Mutating an antibody Fv against acyl carrier protein

The target was a bacterial acyl carrier protein: MKPALTDLLREQFPSSTIPENTENLAIGSFAEWDSMAHFNFLMLVEENYDVRFSVEQMAELKSLAEIQHALSEMKVL

The starting Fv, numbered sequentially along each chain, was: VH: QVQLVQSGAEVKKPGESVKVSCKASGYTADNSMDHWVRQAPGQGLEWMGWIVLFADLIQYNEKFKGRVTITADKSTSTAYMELSSLRSEDTAVYYCARVSGRENYWGQGTTVTVSS VL: DIQMTQSPSSLSASVGDRVTITCKASQNVNKLLAWYQQKPGKAPKLLISSASRLQSGVPSRFSGSGSGTDFTLTISSLQPEDFATYFCQQYGNDPRTFGQGTKVEIK

Predicted complex (target, then binder):
């Protein structure tokens, strides 16, 4: 069973206060979610969904909604 | 099939620097994360830092931050680790590892010996 | 830094034995824990990621469990090729850190 993206956020950021409204979460939604953390998060998504994002996707996917859409197009949701 | 090939063994004197290369052959993984790990003789593994090959994002272990520099050349699919101001306790095997999706590849290791 | 403590430091076992190695993190790492096997003169080989995800090509006699701070690697029926040193590694926080290793010797 593949974890929800919000579950993976909690895995990556165990000490962060994550906003309750998750539909608009993106890089920068809380201070700990900076560029370095975002690449680690995308790598965690790749591992859990058994996918590989392209260089372009790594640069352009910034929100949970965008990531979920990309995973849907890859037919892994 | 991806192989990571590291540069050859080095013998250095205290105070010198060493630069170890790690080249992927057979596949270019522009979206990978490259790690550097060392292992002193008879001891465990010590993480030194990571770099994202196509971006200028780098994280160092603070133990090494003042002495280690990690770089990459995207055009040759090669990562580099340079350690300066060498001491005898830096004698170790230095490994690169590349993570991409669920793939985890390791180089063969580069032995660096620091002796006066 | 998160300290990783493995138990035992070494063990001897017979072919066919069930072997259990534990790893304790000084802080919560959720499931962001890997297990590596290293044979003398060789690079480490990833066996398990995410505490329990068996890597492709790794025999099913290897399994991992745990979450938070307490983790276990189990070899259900030890084989001669399993002679090696095993390391846990947390990747939930930087610097990433390894346990000190567990040497498994076959009788």
């Amino acid at each position: 069973m593949k974890p929800a993206l919000t579950d993976l956020l909690r895995e990556q950021f165990p000490s962060s206060t994550i906003p309750e409204n998750t539909e608009n979460l993106a890089i920068g939604s809380f201070a700990e979610w900076d560029s370095m953390a975002h690449f680690n998060f995308l790598m965690l998504v790749e591992e859990n969904y058994d996918v590989r994002f392209s260089v372009e996707q790594m640069a352009e996917l910034k929100s949970l909604a965008e990531i979920q859409h990309a995973l849907s197009e890859m037919k892994v949701l | 099939q991806v192989q990571l090939v590291q540069s050859g063994a080095e013998v250095k004197k205290p105070g010198e620097s060493v630069k170890v290369s790690c080249k992927a052959s057979g596949y270019t993984a522009d979206n990978s994360m490259d790690h550097w790990v060392r292992q002193a003789p008879g001891q465990g593994l010590e993480w030194m830092g990571w770099i994202v090959l196509f971006a200028d994002l780098i994280q160092y272990n603070e133990k090494f931050k003042g002495r280690v520099t990690i770089t990459a050349d995207k055009s040759t699919s090669t990562a580099y680790m340079e350690l300066s101001s060498l001491r005898s306790e830096d004698t170790a095997v230095y490994y690169c590892a590349r993570v991409s999706g669920r793939e985890n590849y390791w180089g063969q290791g580069t032995t660096v010996t620091v002796s006066s | 830094d998160i300290q990783m403590t493995q138990s035992p430091s070494s063990l001897s076992a017979s072919v066919g034995d069930r072997v259990t190695i534990t790893c304790k993190a000084s802080q919560n790492v959720n499931k962001l824990l890997a297990w590596y096997q290293q044979k003398p003169g060789k690079a480490p080989k990833l066996l398990i990621s995410s505490a329990s995800r068996l890597q492709s090509g790794v025999p099913s006699r290897f399994s991992g469990s745990g979450s938070g701070t307490d983790f276990t690697l189990t070899i259900s029926s030890l084989q001669p090729e399993d002679f090696a040193t095993y390391f846990c590694q947390q990747y939930g926080n930087d610097p990433r850190t390894f346990g000190q290793g567990t040497k498994v010797e076959i009788k």

Every structure and binding outcome here came from computed predictions, not measurements.

In the modelled complex, the heavy-chain F54I + light-chain L32V variant bound far less favorably than the starting design, the first template. F54 in CDR-H2 had rested against target F39, V55 and M58, and L32 in CDR-L1 against target L44. Shrinking both may have loosened these hydrophobic contacts, but no reliable pose emerged.

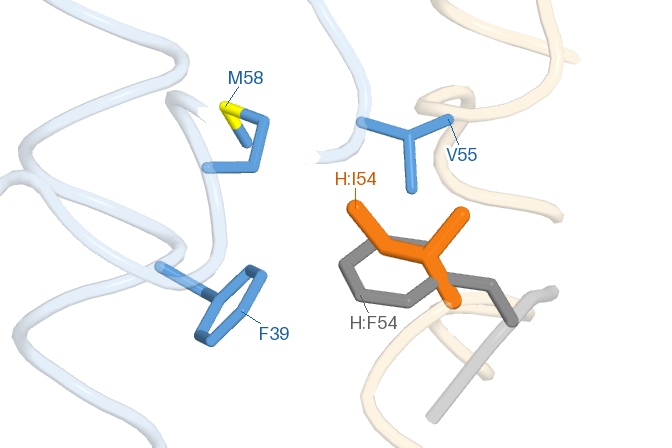
Heavy-chain F54I, with the old side chain gray, the new one orange, and target F39, V55 and M58 blue. In every panel, a dashed line is a polar contact in that particular model; the discussion ignores those that don't recur across predictions.

The heavy-chain N31T + Y101-introducing G101Y variant's predicted affinity increased. In CDR-H1, T31 gave up a hydrogen bond to the target F53 backbone but touched target V55 as well as M58. In CDR-H3, where glycine had made little contact, Y101 lay against target E46 and E47 and hydrogen-bonded to E46 and the V51 backbone. Either mutation could have contributed, and both entered the template.

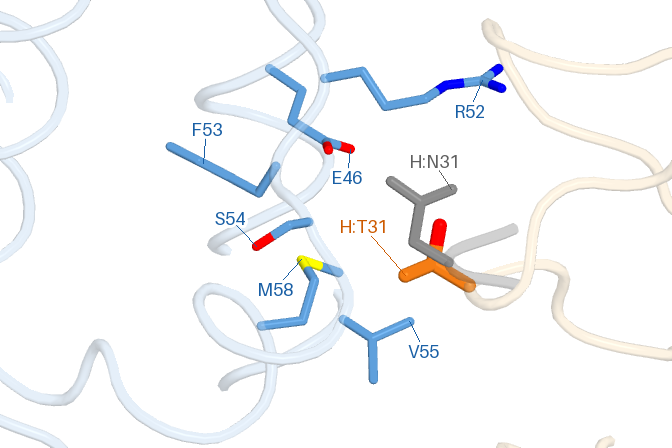
Heavy-chain N31T beside target F53, V55 and M58.

For heavy-chain W50Y + light-chain R53D, the prediction was a large loss of affinity, with no dependable pose. W50 in CDR-H2 had covered target M36 and N40, while R53 in CDR-L2 had contacted target E47 and formed a salt bridge with D50. Those acids would plausibly repel an aspartate.

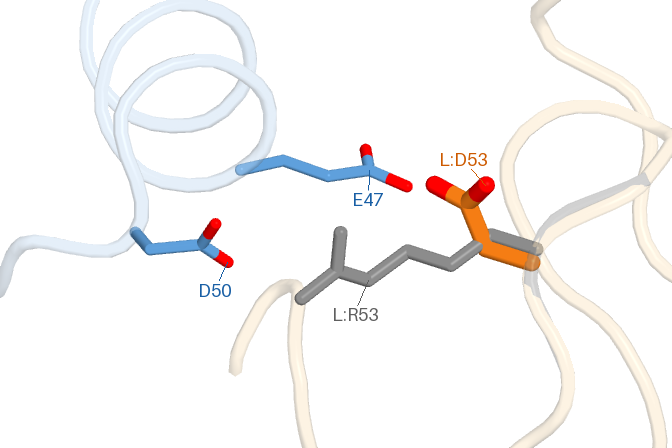
Light-chain R53D laid onto the template's pose, near target E47 and D50.

The light-chain R53E + G92E variant was modelled as binding far less favorably than the template. It could not be placed with confidence. Again an acid replaced the arginine paired with target D50, suggesting repulsion, although adding a side chain at G92 in CDR-L3, which had grazed target Q12, may also have hurt.

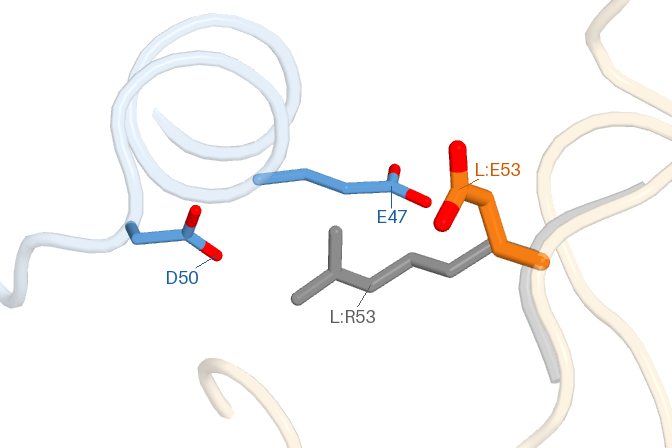
Light-chain R53E laid onto the template's pose, beside target E47 and D50.

Predicted affinity rose with heavy-chain L57I + light-chain S49T. In CDR-H2, I57 kept contact with target M36 and F39 but left S35, while framework T49 preserved a hydrogen bond to target E47. The contacts did not explain the gain. Both mutations were carried forward.

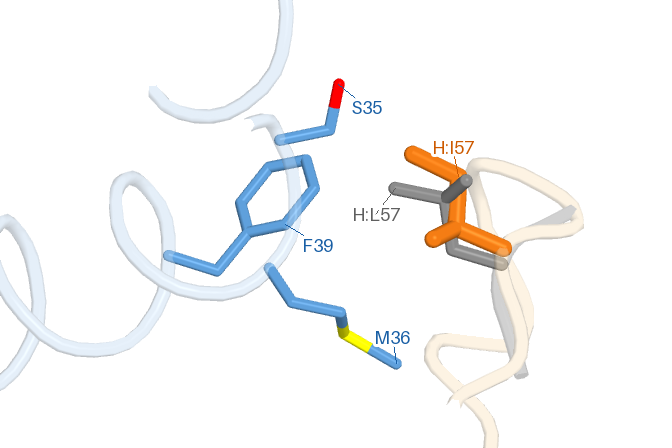
Heavy-chain L57I with target S35, M36 and F39.

For heavy-chain R102E + light-chain L32V, the computed outcome was a large loss of affinity, without a trustworthy pose. R102 in CDR-H3 had formed a salt bridge with target E46 while lying near the like-charged target R52. Glutamate would relieve one repulsion but create another. L32V also shortened a side chain that had reached target E11, Q12 and L44, so the cause remained ambiguous.

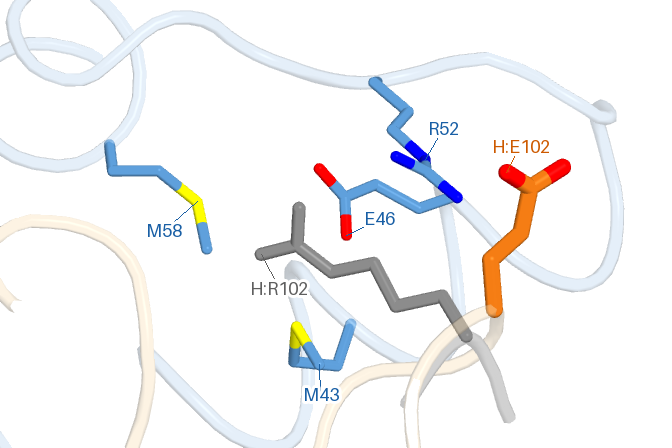
Heavy-chain R102E laid onto the template's pose, near target E46 and R52.

In the modelled complex, heavy-chain W50M bound less favorably than the template. Methionine retained target M36 but lost N40, and heavy-chain Y101 traded its hydrogen bonds to target E46 and V51 for one to D50. A flexible chain seemed a poor substitute for the broad, rigid indole ring.

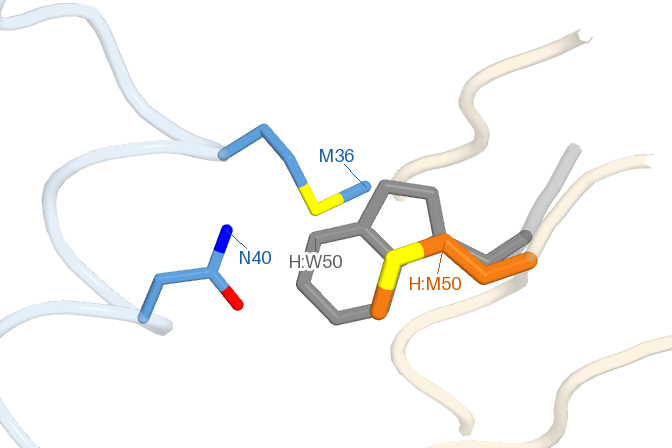
Heavy-chain W50M beside target M36 and N40.

The light-chain N30R variant's predicted affinity fell sharply, and its pose was uncertain. N30 in CDR-L1 had hydrogen-bonded to the backbone of target R10 and E11 and nestled against E11 and P14. A long, charged arginine probably could not reproduce the short amide's geometry.

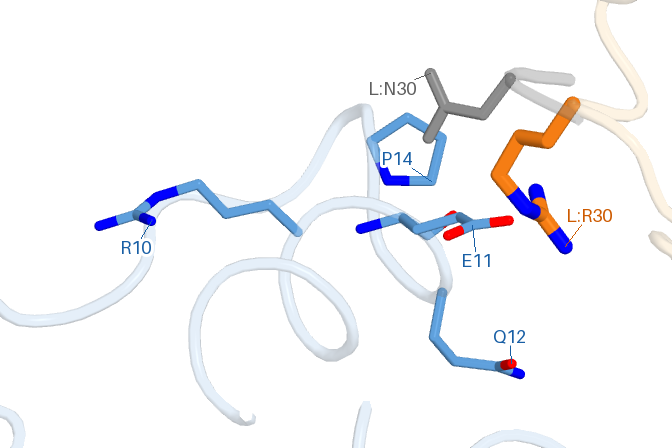
Light-chain N30R with target R10, E11, Q12 and P14.

For light-chain N30D + K31F, the prediction was a large loss of affinity, with no reliable placement. Aspartate matches asparagine in size, but its side chain cannot donate hydrogen bonds and might repel target E11. K31 had bonded to E11 through backbone, leaving the phenylalanine's role unclear.

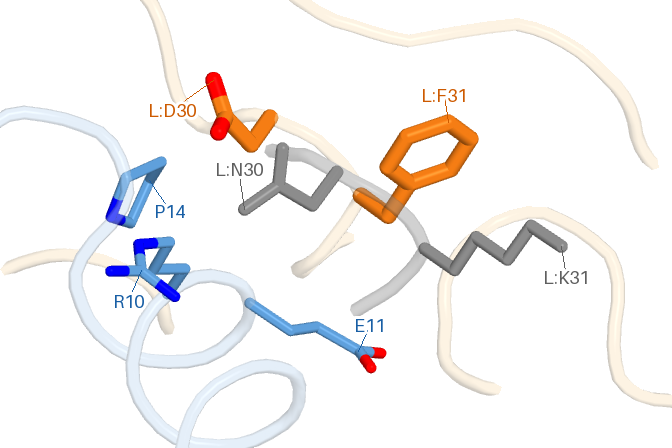
Light-chain N30D + K31F near target R10, E11 and P14.

The heavy-chain T31N + Y101G variant was modelled as binding far less favorably than the template. This reversion removed the threonine against target V55 and M58 and the tyrosine spanning target M43, E46 and E47. No convincing pose remained, supporting the pair's value without separating their contributions.

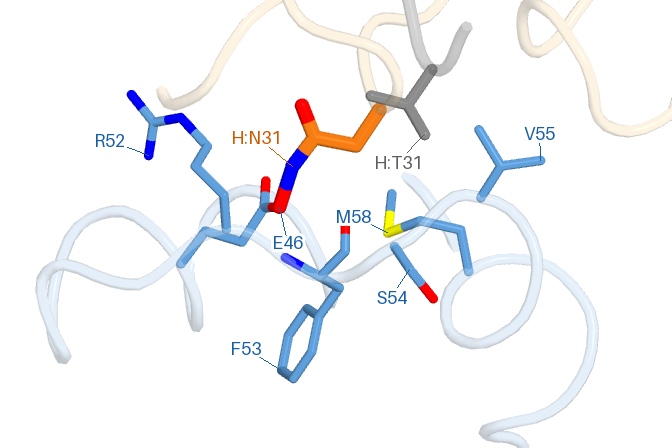
Heavy-chain T31N beside target F53, V55 and M58.

Predicted affinity increased with heavy-chain A55L. This CDR-H2 alanine had reached only target F39, whereas leucine extended to M58 and A59 too. Fuller coverage of the hydrophobic patch apparently outweighed losses nearby, including heavy-chain F54's contacts with target F39 and M58. This variant became the template.

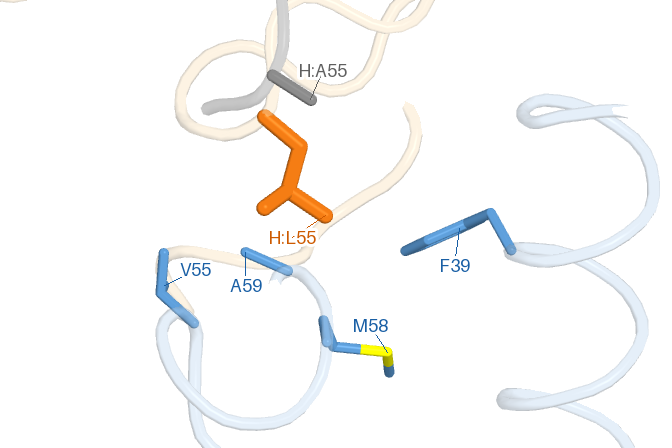
Heavy-chain A55L with target F39, M58 and A59.

For light-chain N28K, the prediction was essentially no change in affinity. Both residues merely brushed target P14 from CDR-L1, suggesting that this peripheral position contributed little. The template kept its asparagine.

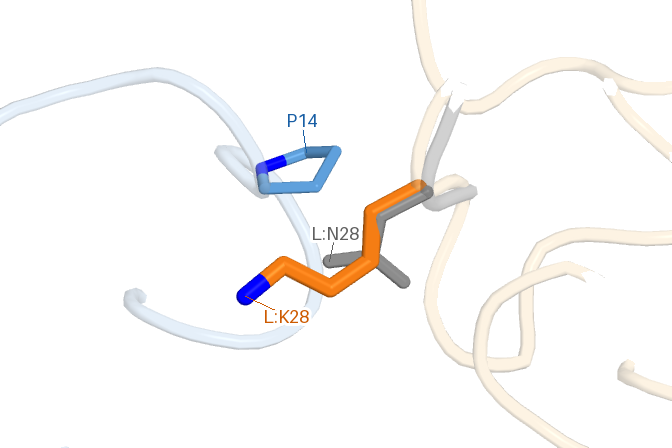
Light-chain N28K near target P14.

In the modelled complex, heavy-chain D30N + V52I bound less favorably than the template. Position 30 in CDR-H1 still met target V55, and I52 in CDR-H2 added target M36 to its contact with F39. However, heavy-chain I57 lost target F39, perhaps through crowding, and light-chain R53 switched its salt bridge from target D50 to E47.

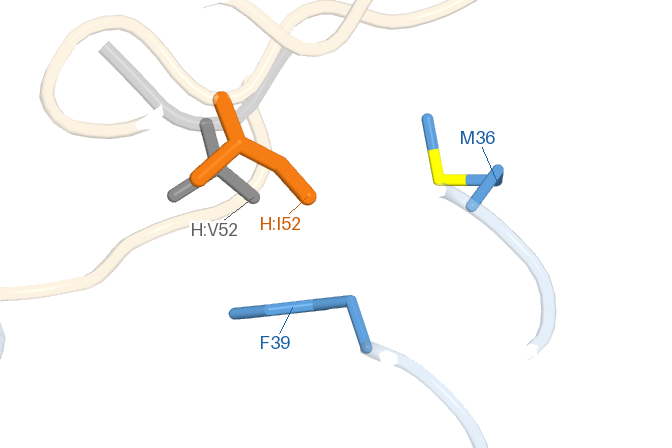
Heavy-chain V52I beside target M36 and F39.

The heavy-chain T31S variant's predicted affinity decreased. Threonine had fitted against target F39, V55 and M58, which serine scarcely reached. Because serine keeps the hydroxyl but lacks the methyl group, the methyl's nonpolar packing was probably what mattered.

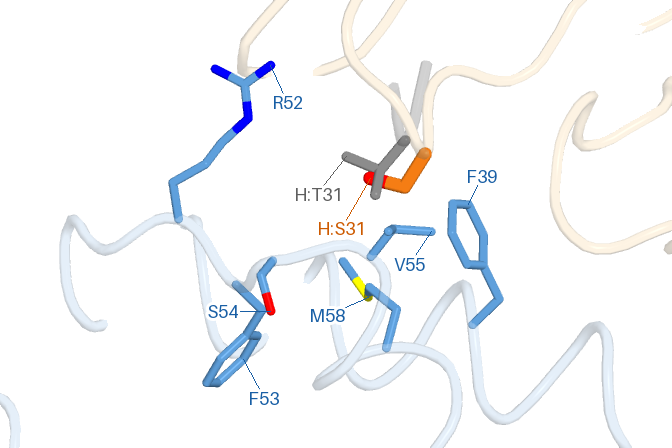
Heavy-chain T31S with target F39, V55 and M58.

For heavy-chain V52A + light-chain S50R, the computed outcome was a large loss of affinity. Alanine fell almost out of reach of target F39. In CDR-L2, arginine lost serine's hydrogen bond to target E47 and lay against L44 instead, while light-chain R53 lost its salt bridge to target D50. Placing a positive charge near an acid did not guarantee pairing.

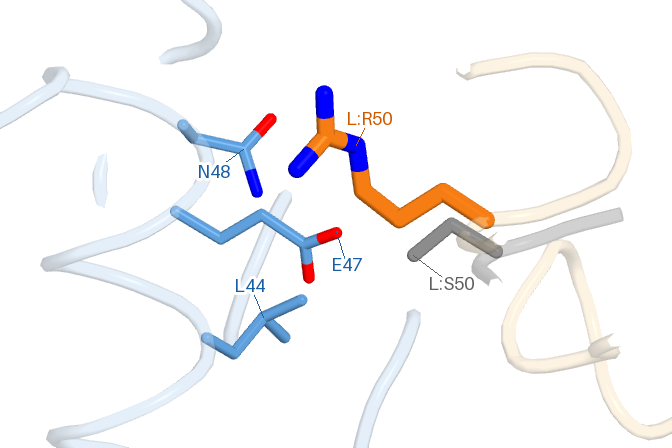
Light-chain S50R near target L44, E47 and N48.

The heavy-chain Y101G variant was modelled as binding far less favorably than the template, and gave no dependable pose. This mutation isolated the tyrosine, removing its packing against target M43, E46 and E47 and its hydrogen bond to E46. Glycine may also have made the loop more flexible.

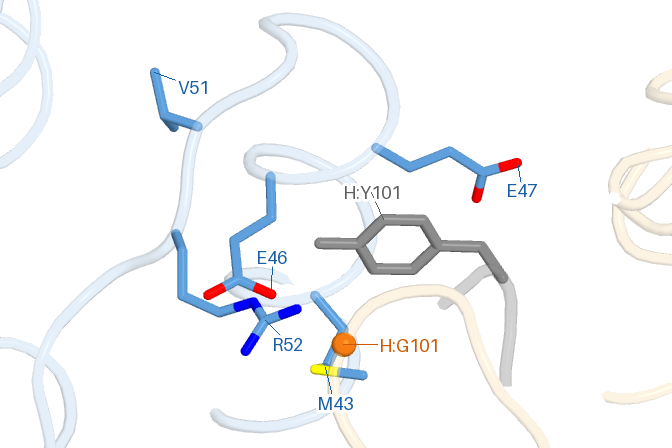
Heavy-chain Y101G laid onto the template's pose, near target M43, E46 and E47.

Predicted affinity dropped steeply with heavy-chain S100F + light-chain S50G. S100 in CDR-H3 had only skimmed target M43, and phenylalanine found no stable partner, while glycine removed the hydrogen bond to target E47. The pose shifted, and heavy-chain V52 and I57 both lost target F39.

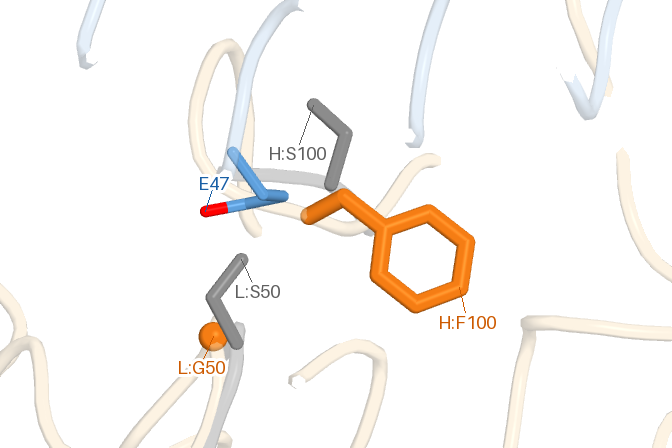
Heavy-chain S100F + light-chain S50G with target E47, showing the template laid onto the new pose.

For heavy-chain A29F + light-chain N30R, the prediction was a large loss of affinity, with the pose unresolved. A29 in CDR-H1 had hardly contacted target R52. N30R, which replaced the amide bonded to target R10 and E11, had already fared badly alone and could account for the result.

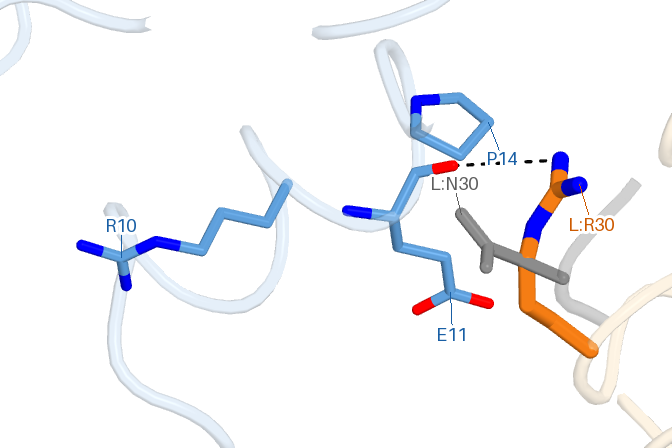
Light-chain N30R beside target R10, E11 and P14.

The best design combined heavy-chain N31T + A55L + L57I + G101Y with light-chain S49T. It had a confidently modelled interface and was predicted to bind far better than the start.

Its sequence was: VH: QVQLVQSGAEVKKPGESVKVSCKASGYTADTSMDHWVRQAPGQGLEWMGWIVLFLDIIQYNEKFKGRVTITADKSTSTAYMELSSLRSEDTAVYYCARVSYRENYWGQGTTVTVSS VL: DIQMTQSPSSLSASVGDRVTITCKASQNVNKLLAWYQQKPGKAPKLLITSASRLQSGVPSRFSGSGSGTDFTLTISSLQPEDFATYFCQQYGNDPRTFGQGTKVEIK

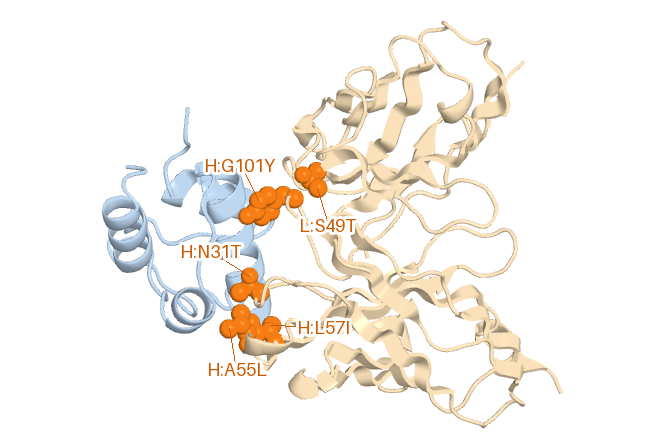
The final complex, with the target pale blue, the binder pale orange and the mutated side chains as orange spheres.

Overall, the predictions favored closely fitted nonpolar groups over target M36, F39, V55 and M58: heavy-chain T31 with its methyl, the broad ring of W50, and the aliphatic V52, L55 and I57. Along the acidic stretch of target E46, E47 and D50, they favored the ring and hydroxyl of heavy-chain Y101 and, judging from combined mutations only, positive heavy-chain R102 and light-chain R53 and small, polar light-chain S50. The target R10 and E11 backbone was best matched by the neutral amide of light-chain N30. The predictions argued against trimming well-packed side chains, facing acids with acids, and replacing short hydrogen-bonding residues with arginine.